The target is a Prevotellaceae protein containing a peptidase M15A C-terminal domain. The site is made largely of loops, with parts of several helices alongside.

Target sequence: MAKDIILSEHFRLSEFTNSYMAKRLGIDNTPSLAVVSNLQQLCRHVLEPLRQYAGCPIIISSGYRCPSLNQAVGGVSKSQHLVGEAADIVLPSTAVGRQWLCWLMTQKFDQLIFERASVKSTTFWIHVSYRQDGHNRQQVIDGLTKI

Starting binder, 94 residues: EITYKEYFGDVDEETFEKIKKKVEKILERIEKGELEDPEKLAKALKKLLKYIKNKSMKEIISRQIEIVKNPEEFEGFLKDNGIANVLRAFLRAR

Computed backbone of the complex, before any changes:
Amino acid sequence: MAKDIILSEHFRLSEFTNSYMAKRLGIDNTPSLAVVSNLQQLCRHVLEPLRQYAGCPIIISSGYRCPSLNQAVGGVSKSQHLVGEAADIVLPSTAVGRQWLCWLMTQKFDQLIFERASVKSTTFWIHVSYRQDGHNRQQVIDGLTKI
Amino acid sequence: EITYKEYFGDVDEETFEKIKKKVEKILERIEKGELEDPEKLAKALKKLLKYIKNKSMKEIISRQIEIVKNPEEFEGFLKDNGIANVLRAFLRAR
């Protein structure tokens, strides 16, 4: 049973590792220390600044995914979720999501995607990643058109 | 961190603890798979919505209710943790 670790002022490890799908499938989604370190940097450099800008809690819908979990949810084989470098952020609305996206584009990040599950979905989220090795691409992808 | 007043308005600590217990029960049922029925889950989320004063959190929960009611989106809902983490955020409020 993993102990809930403080990643930053407003973020705890469980927010990134808790998974409804993992629990249902009996998947152990316990991260390595290297993954925890990546999540701490994502919180420090991206999520805490976003929270301060937004003035509200930032809710994570998906954080770290171990290989079994990543496969179960249909994640790609080279997903940054596999190493704790990425998080998917719940949005209050599409309009607020665009505000957060525009603000995040002025910050340091590796990948930033405004995304939805399919062309028929009305649910959007922001996928953001950060690399602590310093090789942040500043890559913005419009996920609205890829499906 | 956010105070319970930001979530629930001017409620006393006793009322906050009652709301917190309701949130804990809903979260437990979600994690056990007892709320995989879209109508039951939507009903449970609607009960929580009336206690929430924070505009962003109200919008998030309202969006989750719409997701649950749309068959094409409900399978995606089962693959992520959005609503569970919204509920956990409520439990961390003080």
């Amino acid at each position: 049973m993993a102990k809930d670790i403080i990643l930053s002022e407003h973020f705890r490890l469980s927010e990134f590792t808790n998974s409804y799908m993992a629990k249902r499938l009996g998947i152990d989604n316990t991260p390595s220390l290297a993954v925890v370190s990546n999540l701490q940097q994502l919180c420090r450099h991206v999520l805490e600044p976003l929270r301060q800008y937004a003035g509200c809690p930032i809710i994570i819908s998906s954080g770290y995914r171990c290989p079994s979990l990543n496969q179960a949810v249909g994640g790609v084989s080279k997903s940054q979720h596999l190493v704790g470098e990425a998080a998917d952020i719940v949005l209050p609305s599409t309009a607020v999501g665009r505000q957060w996206l525009c603000w995040l584009m002025t910050q340091k990040f590796d990948q930033l995607i405004f995304e939805r599950a399919s062309v028929k979905s009305t649910t959007f989220w922001i996928h953001v990643s950060y690399r602590q090795d310093g090789h942040n691409r500043q890559q913005v992808i419009d996920g609205l058109t890829k499906i | 961190e956010i105070t319970y007043k930001e979530y629930f308005g001017d409620v006393d600590e006793e009322t906050f603890e009652k709301i917190k217990k309701k949130v804990e029960k809903i979260l437990e049922r979600i994690e056990k798979g007892e709320l995989e029925d879209p109508e039951k889950l939507a009903k449970a989320l609607k009960k929580l919505l009336k206690y929430i004063k924070n505009k962003s959190m109200k919008e998030i929960i309202s969006r989750q209710i719409e997701i649950v009611k749309n068959p094409e989106e409900f399978e995606g809902f089962l693959k992520d943790n959005g609503i569970a983490n919204v509920l956990r955020a409520f439990l961390r409020a003080r």

The binder's fourth helix lies against target Val90 and Pro92, its fifth reaches the Ser121 to Thr123 loop, and its sixth hydrogen-bonds to the backbone at Ile60 and Ser61. All structures and outcomes here come from computer prediction, not from experiment. Each mutant is compared with the baseline, the best design so far.

## Mutant 1

What does E59W/E73S/R88V do to the starting design? It scores far below the baseline. Beforehand, binder Glu59 rests on target Pro92, Arg88 on target Asn18, and Glu73 hydrogen-bonds to target Ser121, Thr122 and Thr123. Serine may be too short to reach that loop, but the mutant cannot be placed reliably, and any of the substitutions could be responsible.

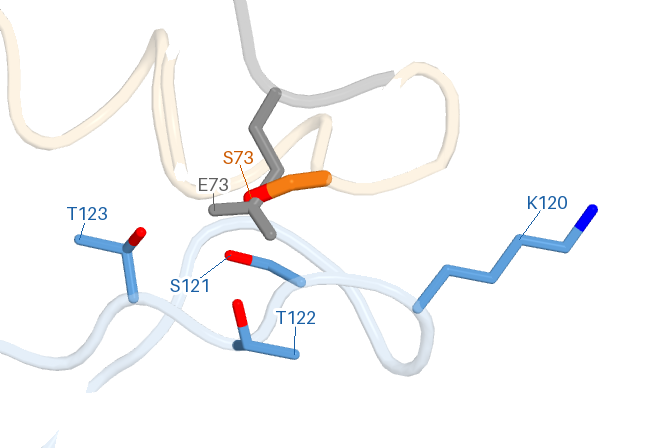
E73S overlaid on the earlier pose, with the old side chain gray, the new one orange, and target Lys120 to Thr123 blue. These views use one predicted model apiece and draw its polar contacts as dashes; the text follows the consensus of the predictions, so the two can differ.

## Mutant 2

How does S56V/R63D/E73K fare? It is expected to reduce affinity greatly. In the baseline, Ser56 touches target Cys56 and Pro92, while Arg63 and Glu73 both hydrogen-bond to target Thr122. Reversing both charges plausibly disrupts those bonds, though no dependable complex emerges to confirm this.

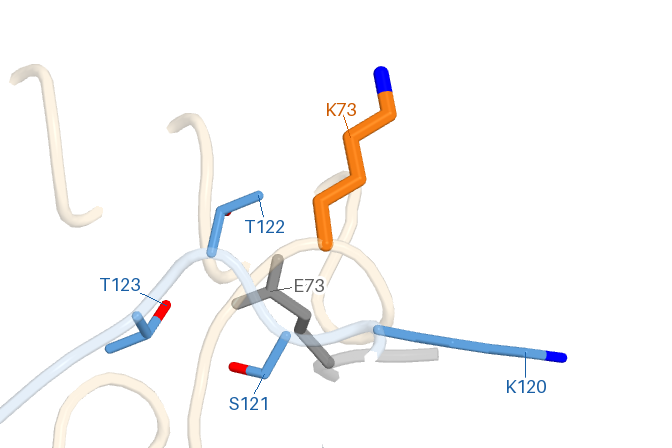
E73K overlaid on the earlier pose, beside target Lys120 to Thr123.

## Mutant 3

What about I60N/E72D/K79I? This mutant scores far below the baseline, and its placement is uncertain. Binder Ile60 originally sits against target Val90 and Pro92, Lys79 meets target Met21 and Val73, and Glu72 only grazes target Lys120. A polar asparagine on the nonpolar valine and proline patch is a likely cost, but it is not tested alone.

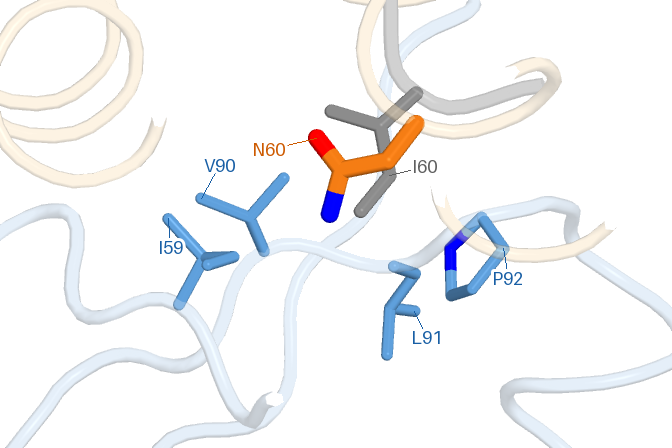
I60N with target Ile59, Val90, Leu91 and Pro92.

## Mutant 4

Does L78I make a difference? It scores about level with the baseline and is not kept. Either side chain, in the binder's fifth helix, lies against target Tyr20. A few contacts shift elsewhere, but the aromatic ring seems to accept both nonpolar shapes.

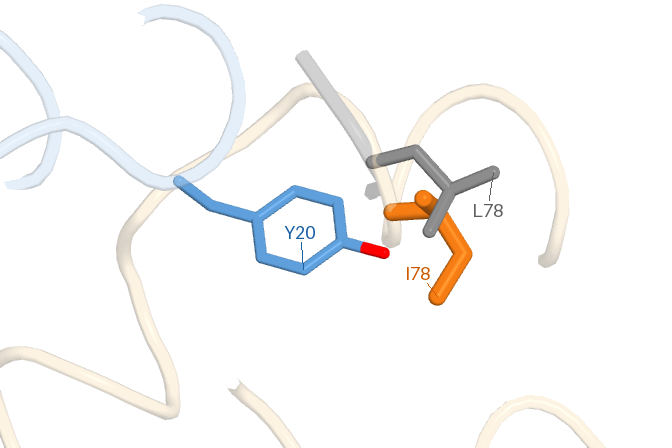
L78I beside target Tyr20.

## Mutant 5

What follows from Y7F? It is expected to enhance affinity, and it joins the baseline. The ring in the binder's first helix rests on target Pro57 with or without its hydroxyl. Elsewhere, binder Leu35 gains contact with target Tyr20, and Glu73 loses its bond to the backbone of target Thr123. A less polar ring may suit proline better, although the contacts do not establish this.

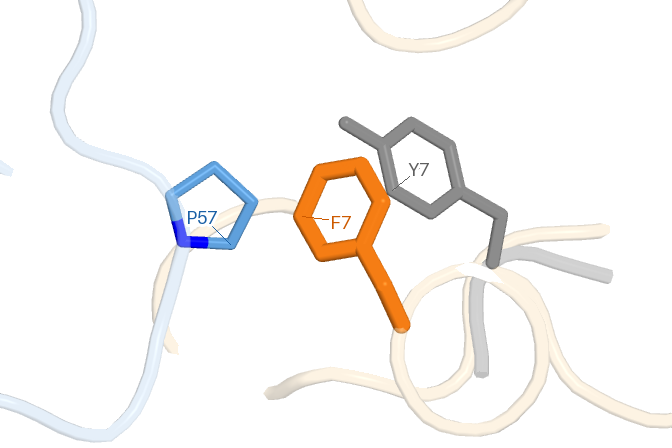
Y7F beside target Pro57.

## Mutant 6

Where does G76F land? Predicted affinity is essentially unchanged, so the baseline stands. Glycine in the binder's fifth helix has no consistent target contact, whereas phenylalanine reaches target Ala117. An added contact need not improve a design.

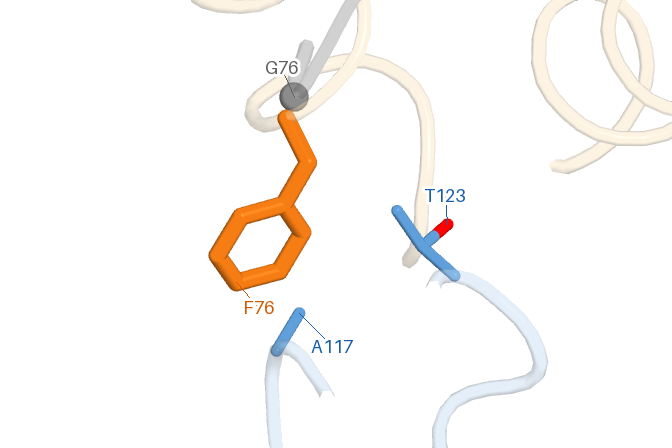
G76F with target Ala117 and Thr123.

## Mutant 7

And the combination L35I/S56N/G76F? It scores above the baseline, and all three substitutions are carried forward. Binder Ile35, in a loop, keeps leucine's contact with target Tyr20, Asn56 keeps serine's with target Cys56 and Pro92, and Phe76 again reaches target Ala117. Since G76F alone is neutral, the gain probably needs at least one of the others, but the contacts do not say which.

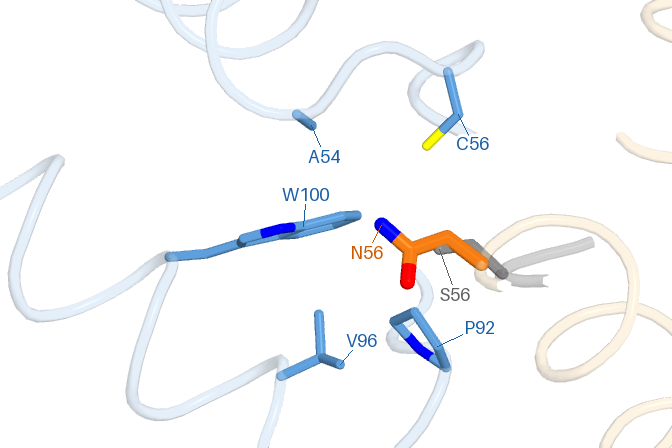
S56N among target Ala54, Cys56, Pro92, Val96 and Trp100.

## Mutant 8

What should we expect of I60L/L78G/N81G? The result is a large predicted reduction in affinity. Binder Leu60 still covers target Val90 and Pro92 and adds Ile59, while Gly78 gives up light contacts around target Tyr20. In the sixth helix, Gly81 loses asparagine's hydrogen bonds to the backbone of target Asn18, Tyr20 and Ser61. That loss looks the likeliest cause, though two new glycines could also loosen their helices.

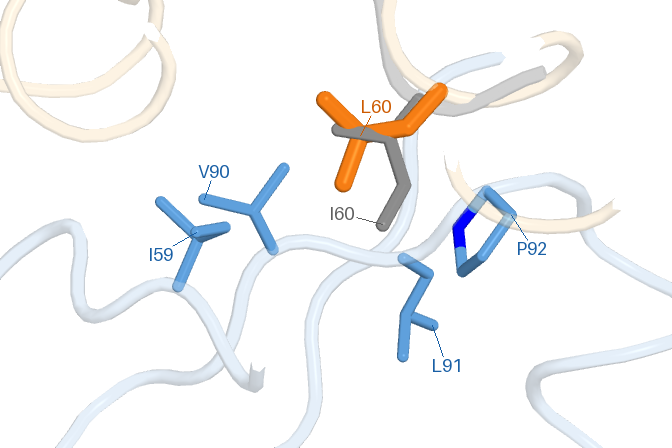
I60L with target Ile59, Val90, Leu91 and Pro92.

## Mutant 9

How does V23A, in the second helix, compare? It scores above the baseline and replaces it. Neither valine nor alanine here makes lasting contact with the target. Elsewhere, binder Glu6 gains a salt bridge to target Arg51 and Ile67 meets target Thr123, while Arg63 leaves target Pro92 and Asn81 loses its bond to target Asn18. The smaller side chain may let the helices settle differently, but no direct contact explains the gain.

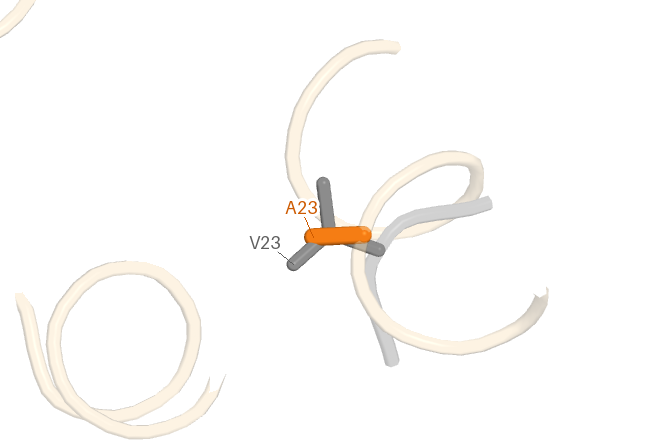
V23A, with no target residue near enough to draw.

## Mutant 10

What comes of G33L/E73K/K79M? It falls far below the baseline. Binder Leu33 gains contact with target Tyr20, Lys23 and Arg24, but Lys73 loses glutamate's bonds to target Ser121 through Thr123. Met79 lacks lysine's contact with target Val73, and Phe76 leaves target Ala117. Lysine's side chain cannot accept hydrogen bonds from the loop's hydroxyls as a carboxylate does, which may account for part of the drop.

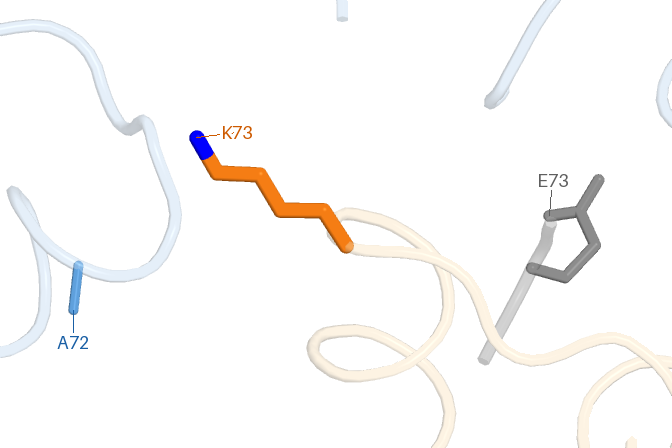
E73K near target Ala72, with the old binder overlaid on the new pose.

## Mutant 11

What does I60K do by itself? It is expected to reduce affinity sharply. Binder Ile60 sits on target Val90 and Pro92, and with lysine there is no trustworthy bound arrangement. Burying a charge against nonpolar groups is costly, an explanation consistent with the poor showing of the mutant carrying polar Asn60.

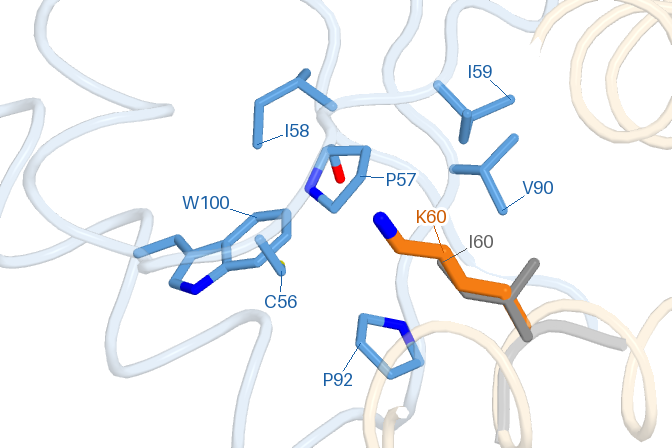
I60K with target Cys56 to Ile59, Val90, Pro92 and Trp100.

## Mutant 12

Where does R63Q leave the design? It scores below the baseline. Binder Arg63 hydrogen-bonds to the backbone of target Leu91 and Thr122 and leans on Phe124, whereas glutamine keeps only the Leu91 bond. The shorter, neutral side chain apparently cannot bridge the two target loops.

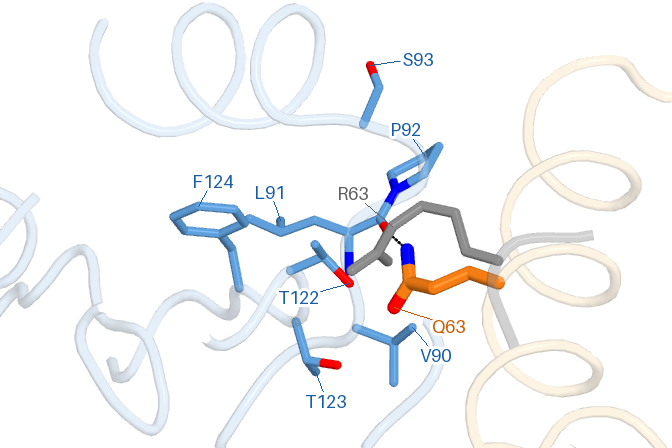
R63Q with target Val90 to Ser93 and Thr122 to Phe124.

## Mutant 13

What happens with G33L alone? It scores roughly even with the baseline and is set aside. Glycine in this binder loop only brushes target Tyr20, while leucine lies against Tyr20, Lys23 and Arg24 without evident benefit. This suggests that the drop with G33L/E73K/K79M depends on its other substitutions.

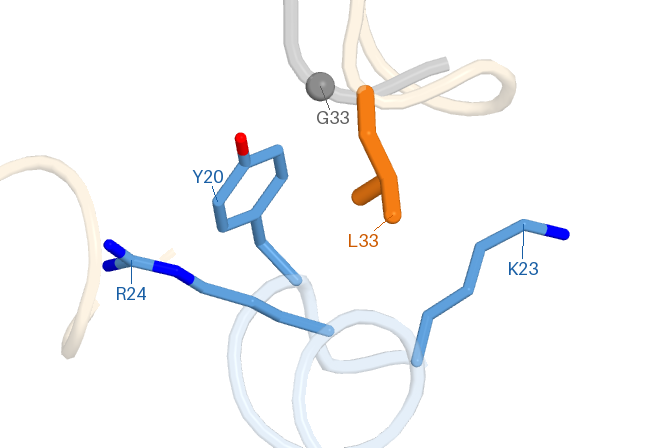
G33L with target Tyr20, Lys23 and Arg24.

## Mutant 14

How does the design respond to R63F? Its expected affinity is greatly reduced. Phenylalanine touches target Thr123 but loses arginine's contact with Phe124 and its bonds to Leu91 and Thr122. Arginine reaches both backbones, glutamine one and phenylalanine neither, and the outcomes follow that order, pointing to hydrogen bonding as this position's job.

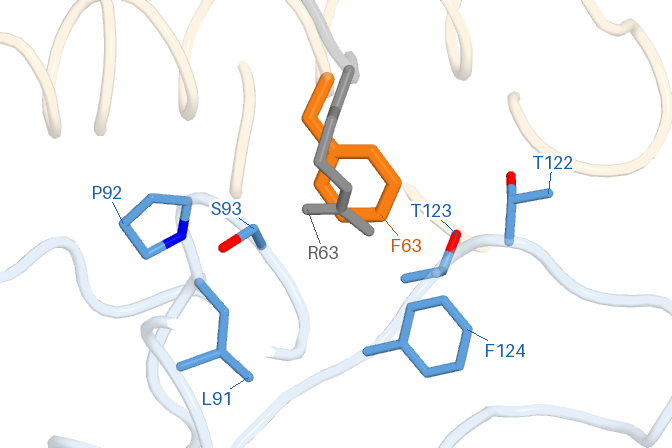
R63F with target Leu91 to Ser93 and Thr122 to Phe124.

## Mutant 15

What is the effect of R63Q/E73K/K79M? It scores below the baseline. Binder Gln63 again keeps only the bond to target Leu91, Lys73 bonds only to target Thr122, and Met79 touches target Met21 as well as Val73. Binder Asn81 also trades side-chain bonds to target Tyr20 and Ser61 for one to Asn18. The drop is milder than with G33L/E73K/K79M, perhaps because Lys73 and Met79 stay in contact here, so the costs of substitutions do not simply add.

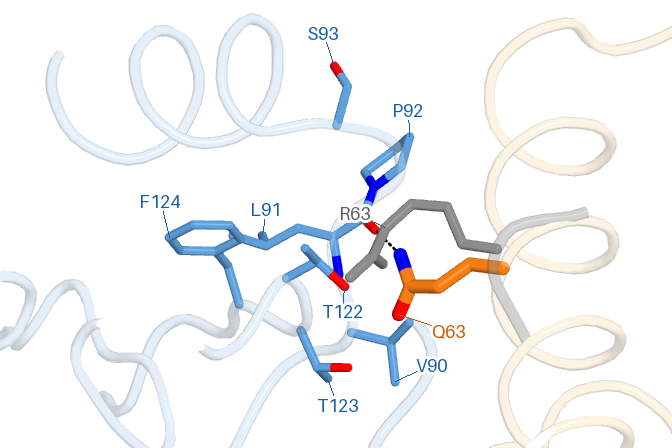
R63Q in the triple mutant, with target Val90 to Ser93 and Thr122 to Phe124.

## What the target asks of a binder

The best design carries Y7F/V23A/L35I/S56N/G76F and scores far above the start, with a confidently predicted interface.

Final sequence: EITYKEFFGDVDEETFEKIKKKAEKILERIEKGEIEDPEKLAKALKKLLKYIKNKNMKEIISRQIEIVKNPEEFEFFLKDNGIANVLRAFLRAR

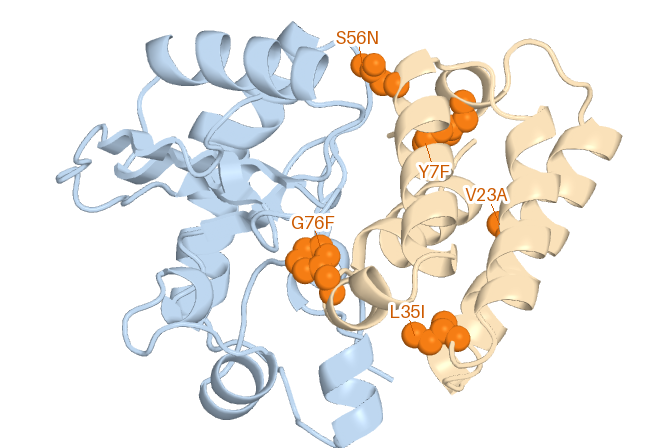
The final complex, with the target pale blue, the binder pale orange, and side chains that differ from the start as orange spheres.

The predictions most clearly favor a nonpolar side chain such as isoleucine at binder position 60, against target Val90 and Pro92, and arginine at 63, bridging the backbones of target Leu91 and Thr122. They also appear to favor binder Glu73 at the target's serine and threonine loop and Asn81 at the backbone of target Tyr20 and Ser61, though that evidence comes only from combined substitutions. Binder Asn85 and Arg92 engage target Glu15 in both the starting and final models but are never varied.

Around these positions, the predictions prefer binder Phe7 on target Pro57, a small Ala23 away from the interface, and Ile35, Asn56 and Phe76 as a set. They disfavor charge at position 60 and a shorter or nonpolar replacement at 63, and they give no clear reward for bulk alone at 33 or 76.